Researcher: How does a nanobody grip a largely helical surface that mixes oily side chains with charges of both signs? The target is a STAS/SEC14 domain-containing protein from Hymenobacter.

Target: MMPLLYFENAMGRVLEHPNGYALIRYHAGKRTLADVQDLLTNLGRLLQKRGWFKLLSDQRLLSPLSEEEQALILDYWQARQFMFGATVGAVLLANNHNTRLSFARVREQAHGSLRYHQFDSELAADVWLRQLER

Starting nanobody: QVQLVESGGGLVQAGGTLKLSCAASGSTSSINLYAWYRQAPGKQRELVASIASSGKTAYADSVKGRFTISKDNAENTLYLRMNSLKPEDTAVYYCKAYSLPYFRLTTYWGQGTQVTVSS

Backbone model:
Amino acid sequence: MMPLLYFENAMGRVLEHPNGYALIRYHAGKRTLADVQDLLTNLGRLLQKRGWFKLLSDQRLLSPLSEEEQALILDYWQARQFMFGATVGAVLLANNHNTRLSFARVREQAHGSLRYHQFDSELAADVWLRQLER
Amino acid sequence: QVQLVESGGGLVQAGGTLKLSCAASGSTSSINLYAWYRQAPGKQRELVASIASSGKTAYADSVKGRFTISKDNAENTLYLRMNSLKPEDTAVYYCKAYSLPYFRLTTYWGQGTQVTVSS
């Protein structure tokens, strides 16, 4: 079964994966802060709609995060964690070195509110996500 | 819209106590999380404590056991009680509110109140 597109903008796609998790595939290139906000908004709506707590974040094409984007992402996950509980993530690391650095800064500042495991293949990430229980 | 106004800052000796207030006005029923941040000279703004509408709290490691966040829902006022103050607690303290209606995040900041802890 192929993942079903839920939302798309300049930042990326949010998809419903048939194995019971949200999938984000980030686009390369430029985007606006509003694109980041709309992507996160639609991710949250999908997780709620399906009653899901799992995410696969495909960051391989993601361009570096600005300071404003980092702050928005951090604010979102901090607020979400307190309101809706934990979301468990698998991450396919960005190919861009500066993107990896900017995302590492978000993770460091989150102090555990953004929890994820890193993988170098989507198959490995999928196997790991499928084994998780609430 | 939401407006946040901090008060209660000032000069205090090390070991002392202060209580900060943050009066919230406007569409405050939409707020899901309140927080205190601080920014020391030459440093980045950092999270100090947070309290969710559920009453769940969290604290930065540097203030655990010394600071207490609370909220009076009848007065729409957020508090930070700061005990055993140290010179390194010197900073501008900011109130922040998070609204996430239908998963769309909006945040609001106060203007800040200065806390100075003398040795």

Modeller: It must cover hydrophobic surface without burying unpaired charges. All structures and binding outcomes here are computed, not measured. Numbering runs sequentially along each chain, and substitutions are always in the nanobody.

Researcher: In CDR3, F103 touches target T41, G44, R45, Q48 and F84, while R104 touches target Q37 and salt-bridges D38. What does F103I/R104E do?

Modeller: Binding becomes far less likely, by the model, and no reliable pose emerges. Glutamate may repel target D38, or isoleucine may fit poorly.

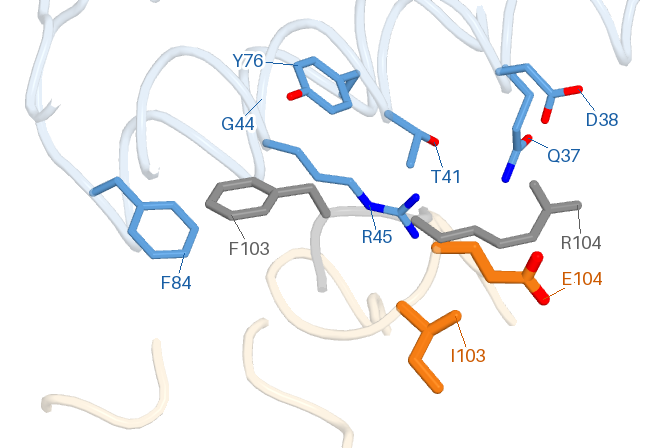
F103I/R104E overlaid on the earlier pose near target D38, T41 and F84, with old side chains gray, new ones orange and target residues blue. Here and below, any dashes link polar atoms that lie close in one sampled model; the text follows the consensus of the predictions, so the two can differ.

Researcher: And Y98S/L100N? In CDR3, Y98 lies against target D75 and A79, and L100 against Y76 and M83.

Modeller: This variant is far less likely to bind, and the model cannot place it confidently. Small polar residues probably sacrifice hydrophobic packing.

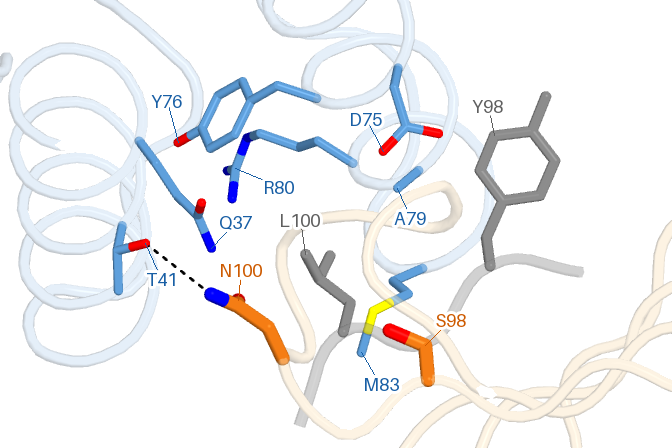
Y98S/L100N near target D75, Y76, A79 and M83.

Researcher: What about Y102D/F103L? Y102, next to F103, makes a backbone hydrogen bond with target R45.

Modeller: The model finds binding more likely, making this the best design so far. D102 keeps that bond and adds a salt bridge to R45. L103 loses target T41 but retains G44, R45, Q48 and F84. The charge pair plausibly helps, though neither substitution is isolated.

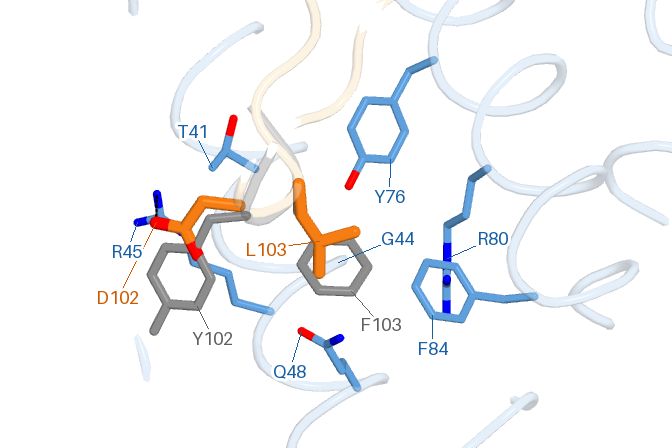
Y102D/F103L near target G44, R45, Q48 and F84.

Researcher: From there, K96T/R104P replaces the CDR3 residues that salt-bridge target D75 and D38. What follows?

Modeller: Predicted binding is much less likely, with no dependable pose. Both charges disappear, and proline may distort the loop.

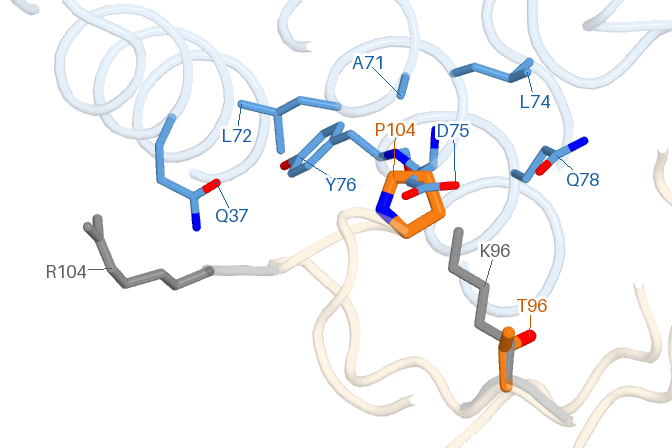
K96T/R104P overlaid on the earlier pose near target Q37 and D75.

Researcher: And D102W/L103V, where both old residues contact target R45?

Modeller: That is far less likely to bind, by the model, and its placement is uncertain. Tryptophan cannot form the salt bridge, and valine may lack leucine's reach.

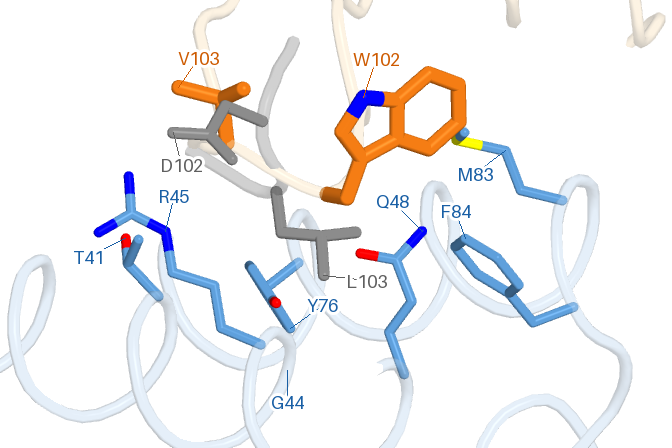
D102W/L103V overlaid on the earlier pose near target R45 and F84.

Researcher: Y98S/R104Y changes the residues facing target D75 and A79, and Q37 and D38. How does it fare?

Modeller: The modelled chance of binding falls. S98 only grazes target A79, while Y104 meets Q37 and T41 without a salt bridge. Nanobody Y37 gains a hydrogen bond to target D75, apparently too little compensation.

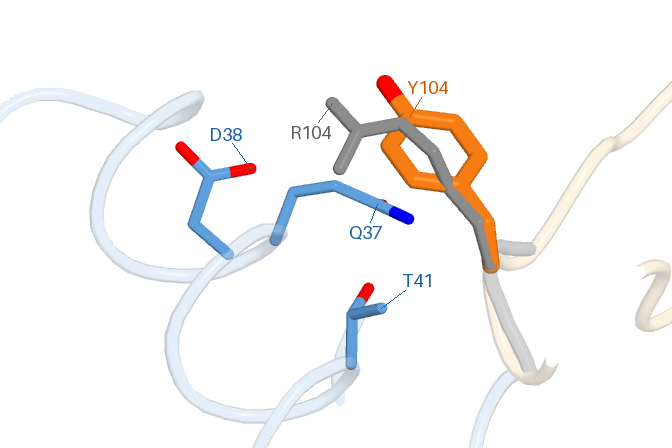
R104Y near target Q37, D38 and T41.

Researcher: What of L33G/R104I? L33, in CDR1, rests on target F82, and R104 pairs with D38.

Modeller: It is more likely to bind, by the model, and becomes the best design so far. Both new residues make only glancing contact, but nanobody Y98 now also reaches target Q78 and F82, while K56 and L103 lose target F82 and F84 respectively. Removing leucine may give Y98 room.

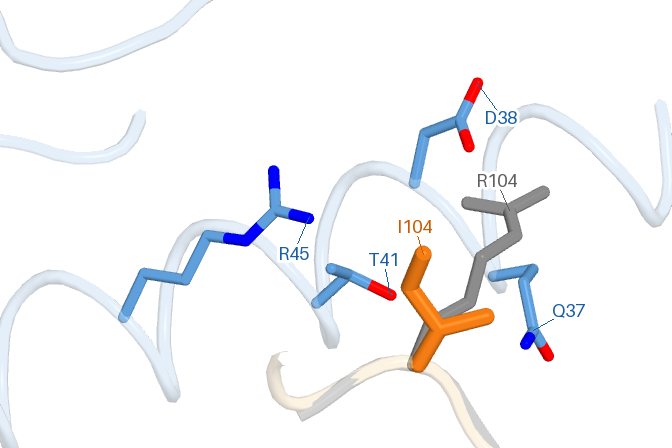
R104I near target Q37, D38, T41 and R45.

Researcher: Consider A52I/D102Q. A52, in CDR2, touches target F82, and D102 pairs with R45.

Modeller: The model makes binding far less likely. I52 still touches F82, and Q102 keeps the backbone bond but loses the salt bridge. The missing charge, or added bulk at 52, could be responsible.

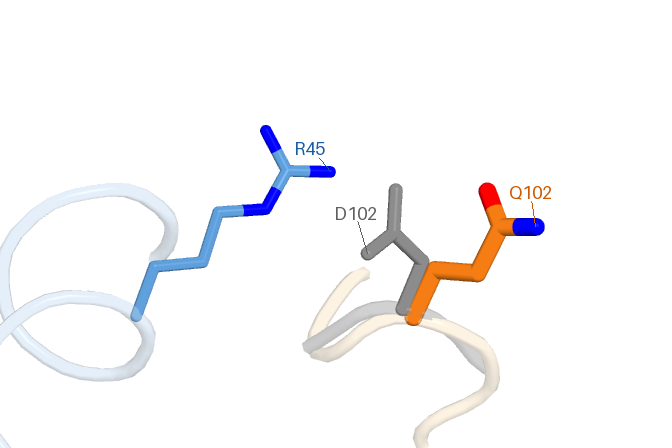
D102Q near target R45.

Researcher: And A52Y/L103I, with A52 against target F82 and L103 contacting T41, G44 and R45?

Modeller: Binding is predicted to be far less likely, and no convincing pose appears. Tyrosine may crowd F82, and isoleucine's branching near the backbone may not suit 103.

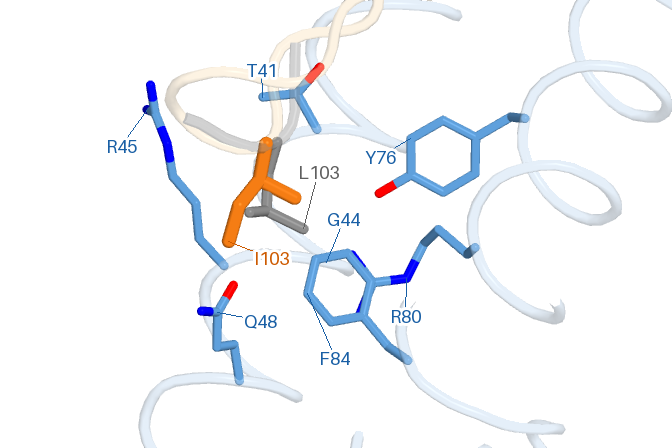
L103I near target T41, G44, R45 and F84.

Researcher: Y34V/D102E alters a CDR1 tyrosine that just brushes target F82, plus the partner of target R45. What happens?

Modeller: The computed likelihood of binding drops sharply. V34 has no stable contact, and E102 only skims target T41 and R45. Aspartate's length may matter alongside its charge, or Y34 may support the loops.

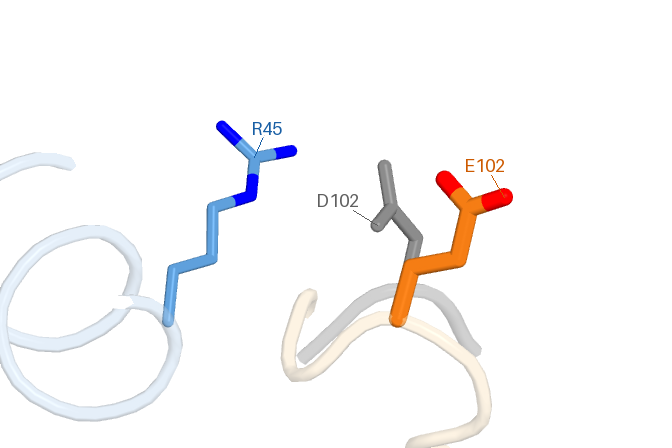
D102E near target R45.

Researcher: How about Y34G/Y98H? Y34 brushes target F82, while Y98 spans D75, Q78, A79 and F82.

Modeller: By the model, it is much less likely to bind, with no trustworthy pose. Losing both tyrosines probably removes packing and internal support.

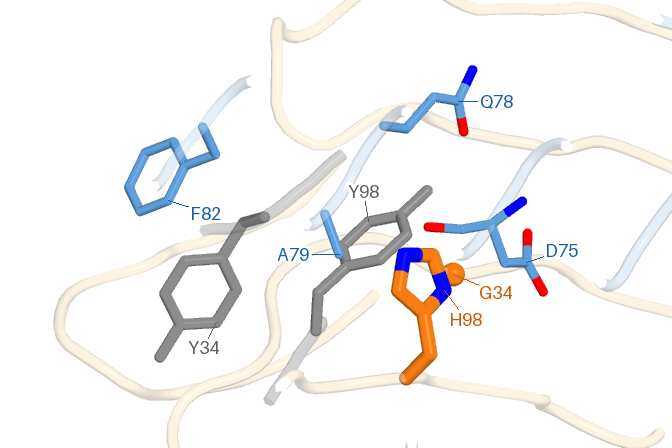
Y34G/Y98H near target D75, Q78, A79 and F82.

Researcher: And Y34I/L100R? Besides Y34's light contact, this affects L100's packing against target Y76, A79, R80 and M83.

Modeller: The model rates binding far less likely and settles on no pose. Arginine would bring positive charge into a largely hydrophobic patch beside target R80, although replacing Y34 may also hurt.

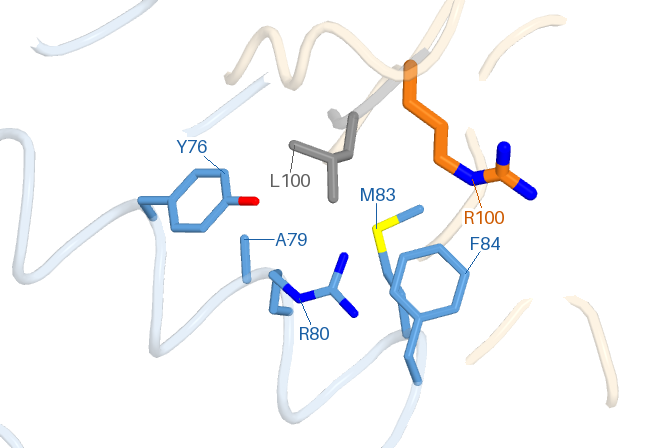
L100R near target Y76, A79, R80 and M83.

Researcher: Y98F/L105Y removes a hydroxyl from the ring touching target D75 and Q78. L105, in CDR3, contacts target D75 and Y76 and makes a backbone hydrogen bond with Q37. The result?

Modeller: Binding is far less likely in the prediction. F98 trades target D75 and Q78 for M83, Y105 retains only Y76, and nanobody T107 leaves D75. The loop seems to shift away from that aspartate.

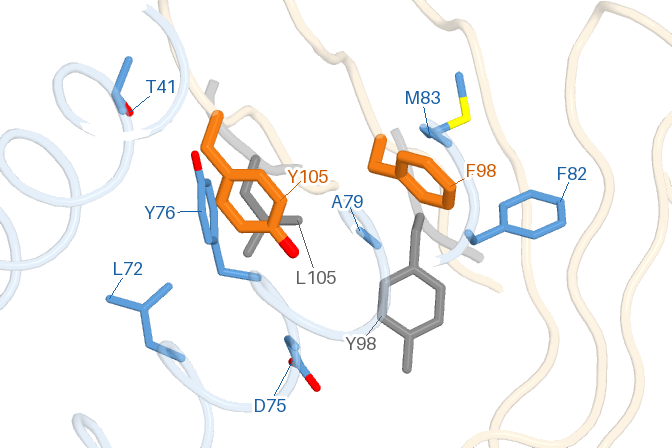
Y98F/L105Y near target D75, Y76, F82 and M83.

Researcher: What does N32V/I104R do? N32, in CDR1, touches target M83, and I104 grazes Q37, T41 and R45.

Modeller: This variant is more likely to bind, by the model, and is now the best design so far. V32 covers target A79, F82 and M83, a good chemical match for valine. R104 meets target Q37 and T41 and restores the D38 salt bridge, while L103 regains F84. Either substitution could contribute.

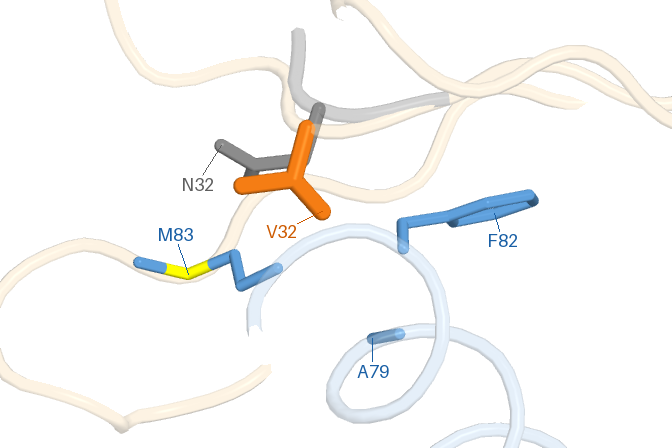
N32V near target A79, F82 and M83.

Researcher: And S50D/R104G? S50, in CDR2, sits against target F82, and R104 again pairs with D38.

Modeller: The predicted chance of binding is about unchanged, so neither substitution carries forward. D50 still touches F82, and G104 scarcely reaches target Q37 and T41. The salt bridge looks dispensable, unless D50 offsets its loss.

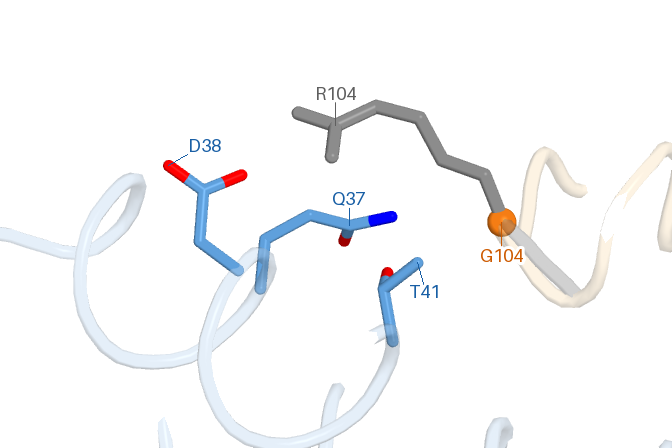
R104G near target Q37, D38 and T41.

Researcher: What about L100K/R104N, replacing the leucine on target Y76, A79, R80 and M83 and that same arginine?

Modeller: The model judges it less likely to bind. K100 keeps only M83, with nanobody P101 taking over the rest. N104 hydrogen-bonds target T41, but D102 loses its salt bridge and L103 leaves target G44 and R45. A charge at 100 may rearrange the loop.

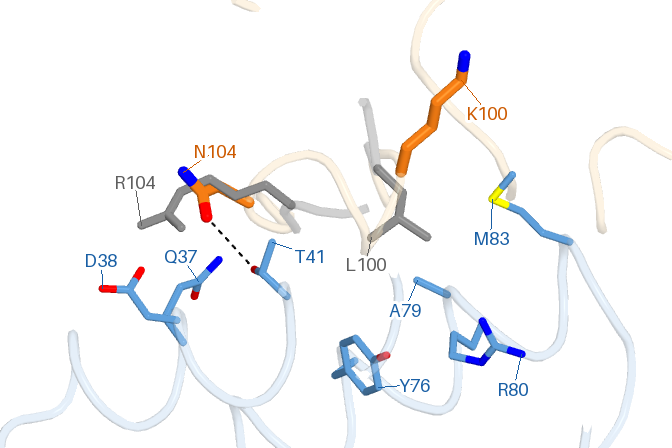
L100K/R104N near target D38, T41, Y76 and M83.

Researcher: Which design is best overall?

Modeller: The one carrying N32V/L33G/Y102D/F103L, which the model finds far more likely to bind than the start: QVQLVESGGGLVQAGGTLKLSCAASGSTSSIVGYAWYRQAPGKQRELVASIASSGKTAYADSVKGRFTISKDNAENTLYLRMNSLKPEDTAVYYCKAYSLPDLRLTTYWGQGTQVTVSS

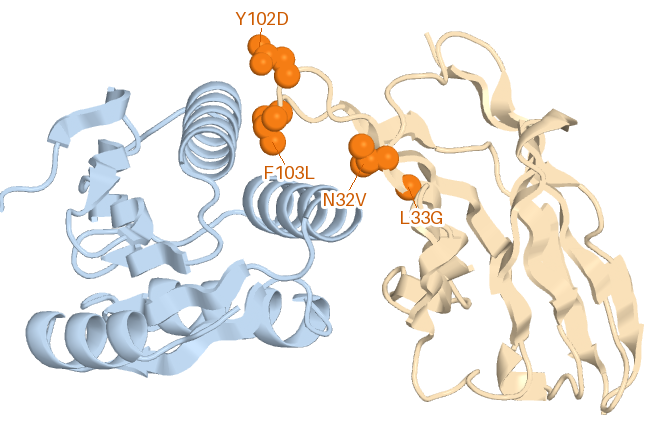
The final complex, with the target pale blue, the nanobody pale orange and side chains differing from the start as orange spheres.

Researcher: What does this target want from a binder?

Modeller: The predictions favor hydrophobic cover over target Y76, A79, F82 and M83, supplied by nanobody V32, Y98, L100 and L105, with small residues at 33 and 52. Leucine suits 103, against target G44, R45 and F84. Around this packing, nanobody D102 pairs with target R45 and K96 with D75, while the pairing of R104 with D38 appears more negotiable.

They disfavor polar or charged residues at 100, isoleucine or valine at 103, and replacing Y34, Y98 or D102, even with glutamate at 102. Because the substitutions come in pairs, each preference remains an inference.